# Editing a helical minibinder against a phospholipid/glycerol acyltransferase

The starting design is a 70-residue minibinder that lays two helices against a largely hydrophobic patch on a phospholipid/glycerol acyltransferase from Pseudomonadota. All structures and binding effects here are predicted by computer, not measured.

Target sequence: MGLLRTPARLALRLLGWRLLDLPARPDKAVVLGYPHTSNWDFPLCLLALAALELDAHWAGKDTLFRPPFGALMRGLGGIPVNRREPTGFVTRIAAAFSRQPRFNLVIAPEGTRSLREGWKSGFYRIAMEAEVPVILGTIDYGRRELGLMACIHLTGDEDADMARIAAHYSDRRGLHPELASPVRLL

Starting design: MSEDFRRNLKRLERAMRIAIDLAAEVKAKLDSTSSPKEKEMYARQLRTIYKAQRILKFLIDMMKFMAAMQ

Structure prediction before any mutation:
């Protein structure tokens, strides 16, 4: 959305946020959002996408798509997630990546805003199956920085890949830092 | 409504007031200049500020919606 880039950047500046971007972006990526500990992260995520001109879909809880707001949420790029069928979601999204020359999907890998023992593996499985990189996105309330930190190409060595990812996130604080799940696969 | 939501709403409302004041400042410059180049520049800035106000309003409305969902 080129028309929204400059106004979104102005809004971010007025709110006191610094925008992070990559020097170059791939055409297709899974984009992580972490830490995700607050409902506030969603409108900030949408603002960041507009400010970056990042045309992305995002995975959201079914309740966000209830009438009358369903059409609005889908129009903003939302894809409802059936949490009871997680394997089907991975397969459908990997297929969507293969069908499109440009496709980005924002995922909050924790799966919830509450503290868990680690991350769900859906983002990892999608990126591996679709053969796309993982962009490390953040909303850091401590520094008031949001956006894109790094682009990681997964190797299939889960421990090594997650250690690299964890290093990028080590100092990032969500709105409720005590609710941020550790950076490791469940 | 939690304390975090109240603080964030106040920040959004403050940003909106600043955006309103900024628009008034740019409008005054637009009205006072005779330079066609400057008129075009200030008009573009003003449109950007109005769009930022719409974005801030959307964020305020989304905040209220999400607070009601808690």
């Amino acid at each position: 959305m080129g028309l929204l880039r400059t106004p979104a950047r102005l809004a971010l500046r007025l709110l006191g946020w610094r925008l992070l971007d990559l020097p170059a972006r791939p055409d297709k990526a899974v984009v992580l959002g972490y830490p995700h500990t607050s409902n506030w992260d969603f409108p900030l995520c949408l603002l960041a996408l507009a400010a970056l001109e990042l045309d992305a879909h995002w995975a959201g809880k079914d309740t966000l798509f209830r009438p009358p707001f369903g059409a609005l949420m889908r129009g903003l790029g939302g894809i409802p997630v059936n949490r009871r069928e997680p394997t089907g979601f991975v397969t459908r999204i990997a297929a969507a990546f293969s069908r499109q020359p440009r496709f980005n999907l924002v995922i909050a890998p924790e799966g919830t805003r509450s503290l868990r023992e680690g991350w769900k593996s859906g983002f990892y499985r999608i990126a591996m199956e679709a053969e796309v990189p993982v962009i490390l996105g953040t909303i850091d309330y401590g520094r008031r920085e949001l956006g894109l930190m790094a682009c990681i190409h997964l190797t299939g060595d889960e421990d090594a890949d997650m250690a690299r990812i964890a290093a990028h996130y080590s100092d990032r604080r969500g709105l409720h830092p005590e609710l941020a799940s550790p950076v490791r696969l469940l | 409504m939690s304390e975090d939501f109240r603080r964030n709403l106040k920040r959004l409302e403050r940003a909106m007031r600043i955006a309103i004041d900024l628009a008034a400042e740019v409008k005054a410059k637009l009205d006072s200049t005779s330079s066609p180049k400057e008129k075009e520049m200030y008009a573009r800035q003003l449109r950007t500020i109005y769009k930022a106000q719409r974005i801030l309003k959307f964020l305020i409305d989304m905040m209220k919606f999400m607070a009601a969902m808690q």

The binder's first helix lies along the target's Leu14, Leu15 and Trp40, and its Asp4 hydrogen-bonds to target His176. The second helix crosses the target from Pro7 and Ala11 to Phe42, Pro43 and Phe69. Each candidate is built on the best design so far, the baseline, and compared with it.

## Lysine 51 to phenylalanine

Changing lysine 51 to phenylalanine gives worse predicted binding than the baseline. Binder Lys51, in the second helix, rests on target Pro7. A ring might seem a good partner for proline, but the candidate has no reliable pose to inspect, and we leave it behind.

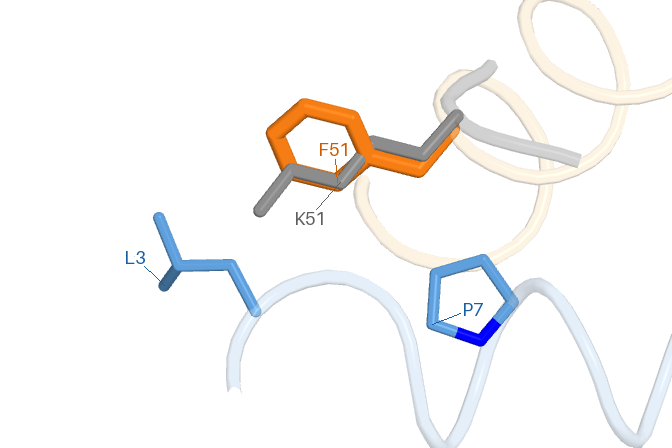
Lysine 51 to phenylalanine near target Leu3 and Pro7, with the old side chain gray, the new one orange and target residues blue. The close-ups each come from a single predicted structure, whose polar contacts are dashed; the text goes by what most predictions agree on, which may be fewer bonds.

## Isoleucine 55 to glutamine

With isoleucine 55 changed to glutamine, the binder is predicted to associate far less readily. Binder Ile55 sits against target Pro7 and Ala8, while the variant cannot be placed with confidence. A polar amide probably pays to shed water against this nonpolar surface. Isoleucine stays.

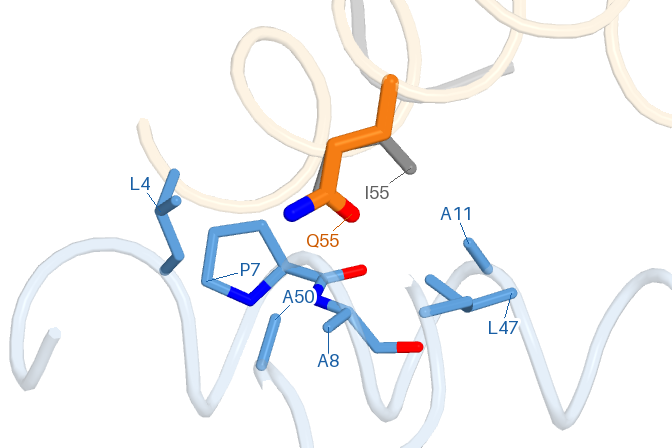
Isoleucine 55 to glutamine, laid onto the baseline pose, with target Pro7, Ala8, Ala11 and Leu47.

## Asparagine 8 to tyrosine and leucine 12 to valine

Asparagine 8 to tyrosine with leucine 12 to valine is neither a gain nor a loss in predicted binding. Both first-helix positions let go of target Trp40: binder Tyr8 reaches target Tyr141 and Leu175 instead, and the shorter Val12 keeps only target Leu15. The effects may cancel, and neither edit is kept.

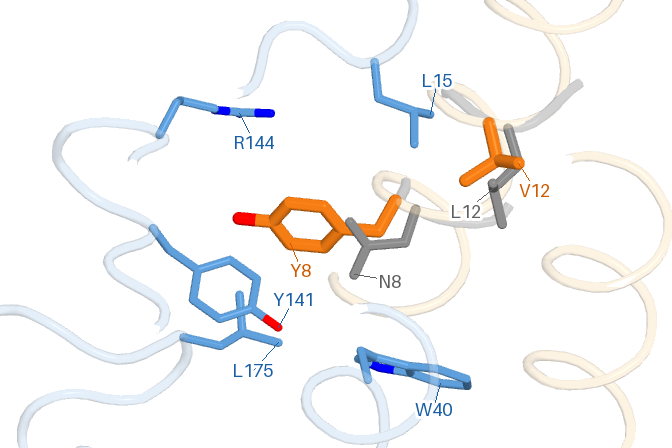
Asparagine 8 to tyrosine and leucine 12 to valine, with target Leu15, Trp40, Tyr141 and Leu175.

## Alanine 67 to glutamate

The sequence containing alanine 67 to glutamate is predicted to bind far more tightly and becomes the baseline. Binder Ala67, late in the second helix, has no consistent target contact, and Glu67 only grazes target Trp40. The contacts do not explain so large a gain.

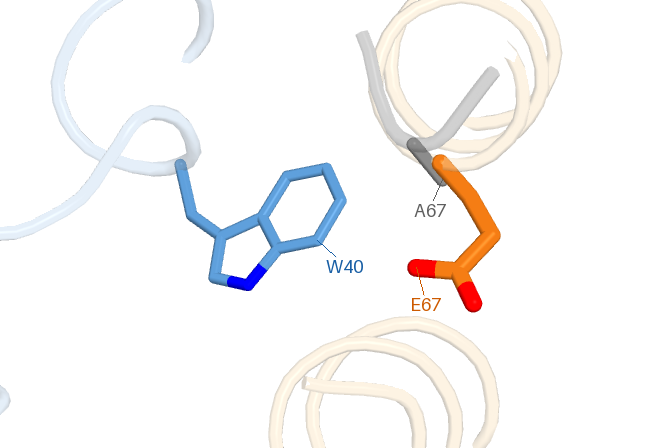
Alanine 67 to glutamate beside target Trp40.

## Leucine 12 to isoleucine

Predicted binding with leucine 12 to isoleucine improves, and the edit is carried forward. Both isomers lean on target Leu15, while binder Met66 loses touch with target Pro43. The different branching may fit better, though no new contact shows it.

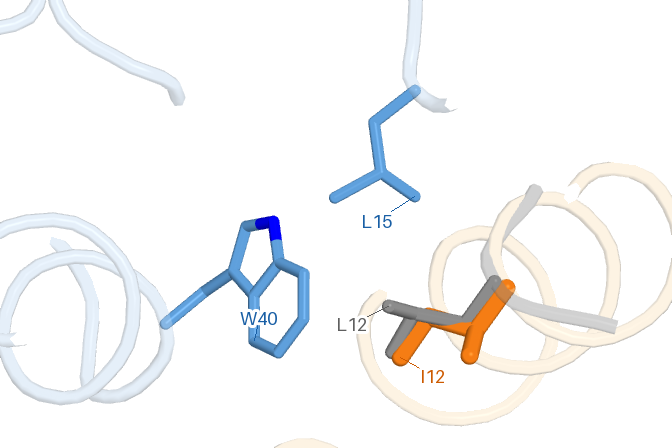
Leucine 12 to isoleucine with target Leu15 and Trp40.

## Lysine 51 to phenylalanine, with Ile12 and Glu67 present

Put into this baseline, lysine 51 to phenylalanine loosens predicted binding. This time there is a pose, with binder Phe51 on target Pro7 just as the lysine is. The ring finds no additional partner for its extra hydrophobic surface, and we keep lysine.

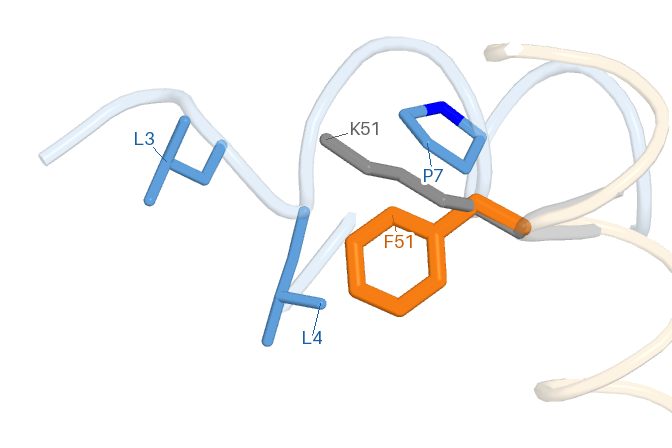
Lysine 51 to phenylalanine near target Leu3, Leu4 and Pro7.

## Lysine 51 to glutamate

Lysine 51 to glutamate comes out about equivalent in predicted binding, so the baseline stands. Binder Glu51 still meets target Pro7. Since reversing the charge matters little and phenylalanine hurts, the position seems to prefer a flexible polar side chain of either sign.

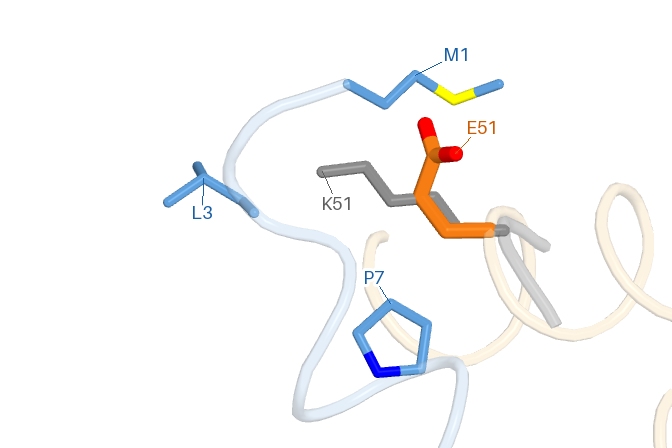
Lysine 51 to glutamate near target Met1, Leu3 and Pro7.

## Alanine 15 to arginine

The alanine 15 to arginine variant is expected to associate far less readily and is dropped. This first-helix position lies against target Leu14 and Leu15 before and after, but now brings a long, charged side chain to them. Several other contacts rearrange, with binder Ile18 leaving target Leu14, which suggests crowding.

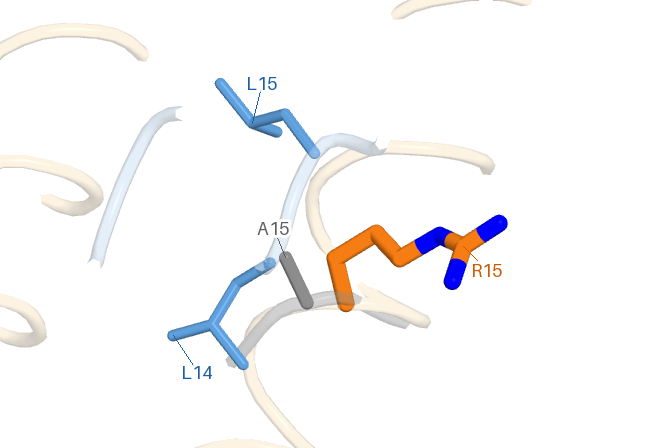
Alanine 15 to arginine against target Leu14 and Leu15.

## Alanine 52 to leucine and glutamate 67 to alanine

Alanine 52 to leucine with glutamate 67 to alanine is a large step backward in predicted binding. Binder Ala52 nestles against target Leu10, Glu67 has no lasting contact, and the candidate yields no trustworthy pose. Leucine may be too bulky, but undoing the earlier gain at 67 could suffice alone. Neither edit is kept.

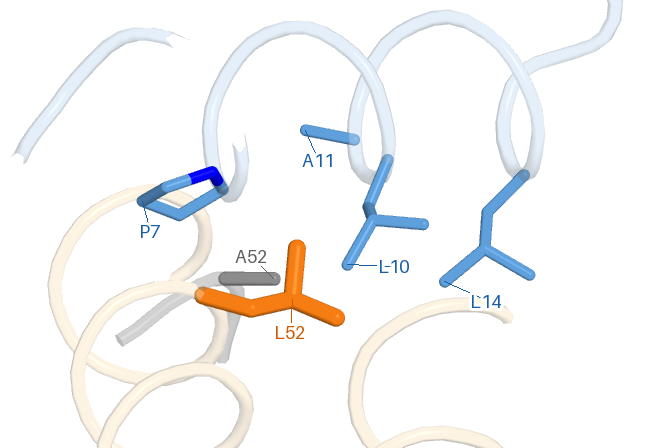
Alanine 52 to leucine with target Pro7, Leu10, Ala11 and Leu14.

## Arginine 11 to asparagine and glutamine 70 to glutamate

The sequence carrying arginine 11 to asparagine and glutamine 70 to glutamate is predicted to bind more loosely. Binder Arg11 lies against target Arg144 despite their like charges, whereas Asn11 only brushes target Leu15. At the binder's tail, Glu70 turns glancing contacts into a hydrogen bond with target Asn39 and a salt bridge with target Arg113. Lost arginine packing may outweigh these, but the edits cannot be separated, and both are discarded.

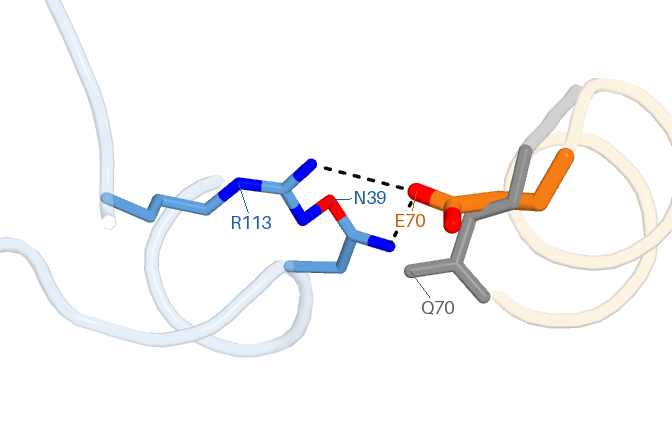
Glutamine 70 to glutamate with target Asn39 and Arg113.

## Leucine 56 to isoleucine

Modelled binding with leucine 56 to isoleucine worsens. Binder Leu56 spans target Ala11 and Leu15 from the second helix, while Ile56 keeps only Ala11, and binder Arg11 slips off target Arg144. Branching nearer the backbone seems to fit this spot less well, so leucine stays.

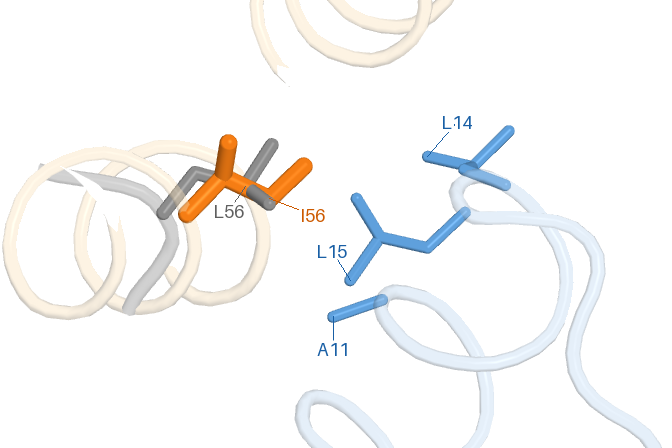
Leucine 56 to isoleucine with target Ala11, Leu14 and Leu15.

## Isoleucine 12 to tyrosine

Engineered into the baseline, isoleucine 12 to tyrosine greatly tightens predicted binding, and we adopt it. Binder Ile12 touches only target Leu15; Tyr12 adds target Trp40 and Pro43, plausibly because its ring bridges these nonpolar surfaces. Among other shifts, binder Leu9 gains target Trp40 and binder Phe58 gains target Leu72, while binder Ile55 leaves target Ala8.

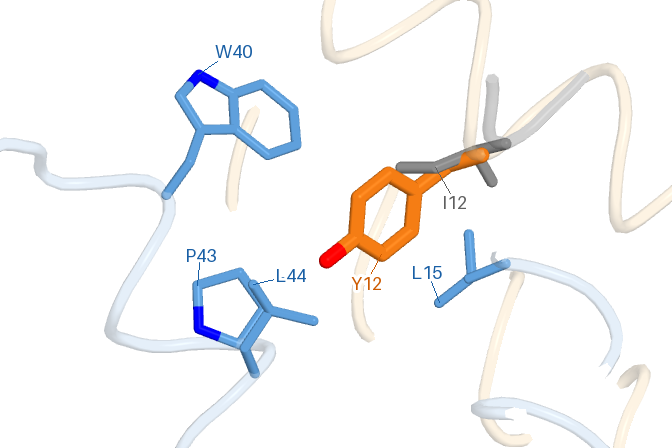
Isoleucine 12 to tyrosine among target Leu15, Trp40, Pro43 and Leu44.

## Leucine 56 to tryptophan

Leucine 56 to tryptophan is far worse in predicted binding and is rejected. The fit of binder Leu56 on target Ala11 and Leu15 gives way to an uncertain pose. With isoleucine also losing, this site appears selective for shape, and an indole is probably too large.

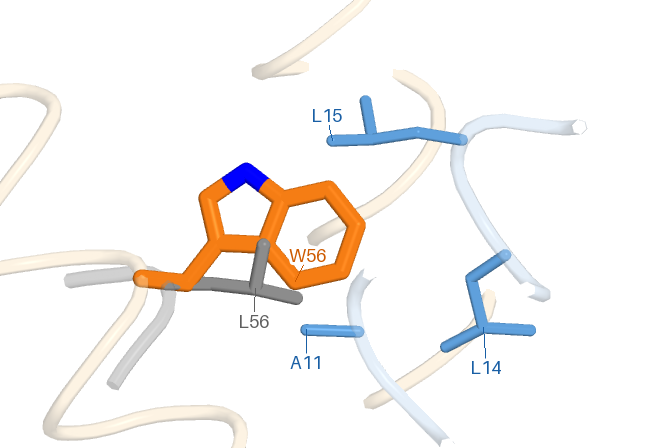
Leucine 56 to tryptophan with target Ala11, Leu14 and Leu15.

## Lysine 51 to phenylalanine, with Tyr12 present

Here the lysine 51 to phenylalanine variant is predicted to associate far less readily than the baseline. Binder Lys51 sits on target Pro7, and the variant again lacks a dependable pose. The same direction in three backgrounds argues against this ring, so lysine remains.

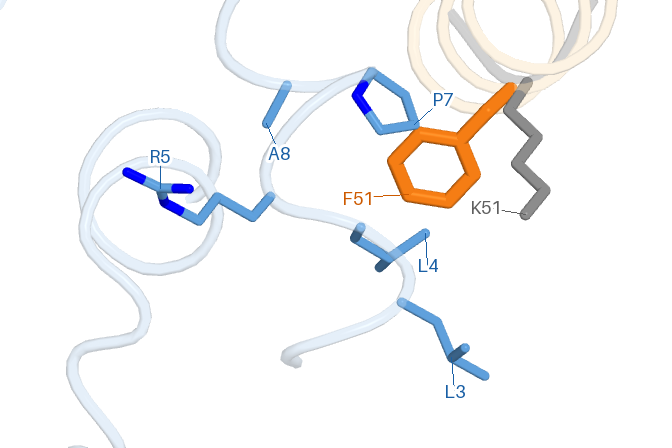
Lysine 51 to phenylalanine, laid onto the baseline pose, near target Leu3, Leu4, Arg5 and Pro7.

## Methionine 63 to leucine

In terms of predicted binding, methionine 63 to leucine is a step backward. Binder Met63 reaches target Asn39, Trp40 and Pro43 from the second helix, but Leu63 retains only Trp40. Binder Tyr12 also loses target Trp40 and Pro43. Methionine's longer, flexible chain may follow this surface better, and it stays.

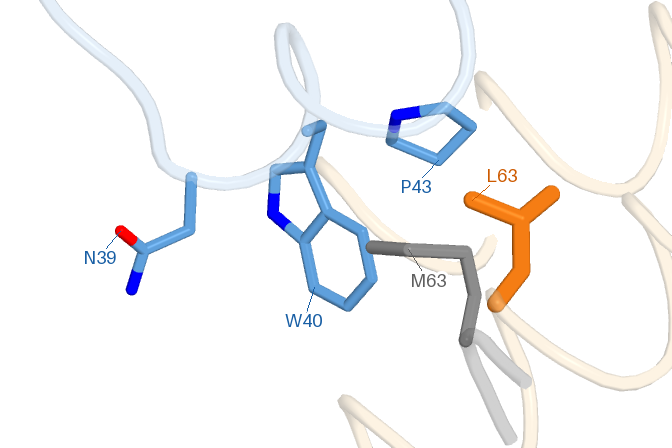
Methionine 63 to leucine with target Asn39, Trp40 and Pro43.

## Asparagine 8 to histidine

The sequence containing asparagine 8 to histidine is predicted to bind with much the same tightness. Binder His8 keeps the asparagine's contact with target Trp40 and adds target Leu175. That extra touch brings no clear benefit, and the baseline is unchanged.

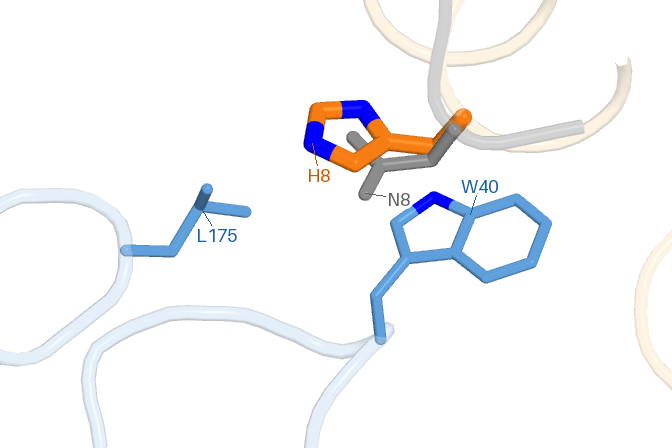
Asparagine 8 to histidine with target Trp40 and Leu175.

## Asparagine 8 to leucine and phenylalanine 65 to valine

Predicted binding with asparagine 8 to leucine and phenylalanine 65 to valine improves, and both edits are kept. Binder Leu8 offers target Trp40 a nonpolar partner in place of an amide, while binder Val65 holds target Phe69 but gives up Pro68. Neither edit can take the credit alone. Binder Ile55 regains target Ala8, yet Tyr12 loses target Trp40 and Pro43, so those two tyrosine contacts seem dispensable here.

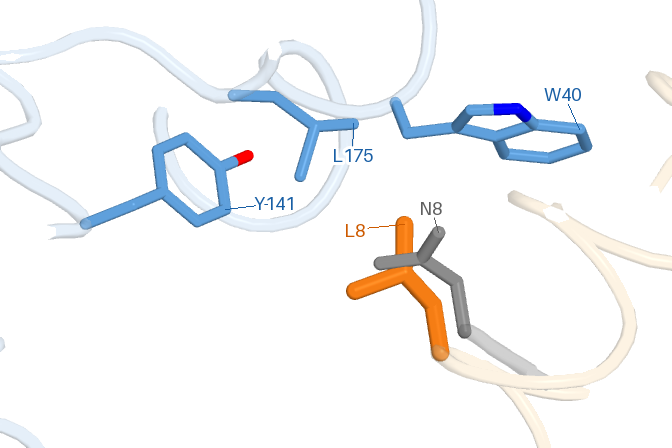
Asparagine 8 to leucine with target Trp40, Tyr141 and Leu175.

## What the target wants from a binder

The best design carries Leu8, Tyr12, Val65 and Glu67. It has a confidently modelled interface and is predicted to bind far better than the start.

Final design: MSEDFRRLLKRYERAMRIAIDLAAEVKAKLDSTSSPKEKEMYARQLRTIYKAQRILKFLIDMMKVMEAMQ

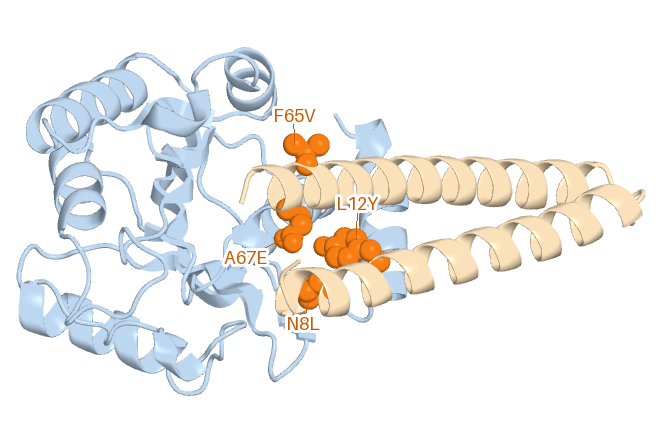
The final complex, with the target pale blue, the binder pale orange and side chains that differ from the start as orange spheres.

The predictions favor a closely fitted hydrophobic face. On the first helix, they prefer tyrosine at binder position 12, against target Leu15, and alanine over arginine at 15. Binder Phe5 and Leu8 cover target Trp40, with position 8 tolerating some variety. Binder Asp4 hydrogen-bonds to target His176 and binder Arg11 to the backbone of target Leu15, though neither is tested alone.

On the second helix, they favor Ile55 on target Pro7 and Ala8, Leu56 on target Ala11 and Leu15, and Met63 on target Trp40. Binder Leu59, Met62 and Met66, all unedited, surround target Pro43, and Val65 meets target Phe69. Position 51 accepts lysine or glutamate, and glutamate is strongly favored over alanine at 67 for reasons the contacts leave open.

The edits to avoid, on these predictions, are a bulky charged residue at binder position 15, a polar amide at 55, phenylalanine at 51, isoleucine or tryptophan at 56, and leucine at 63. Enlarging Ala52 or shortening Arg11 is suspect, but each is seen only alongside another edit.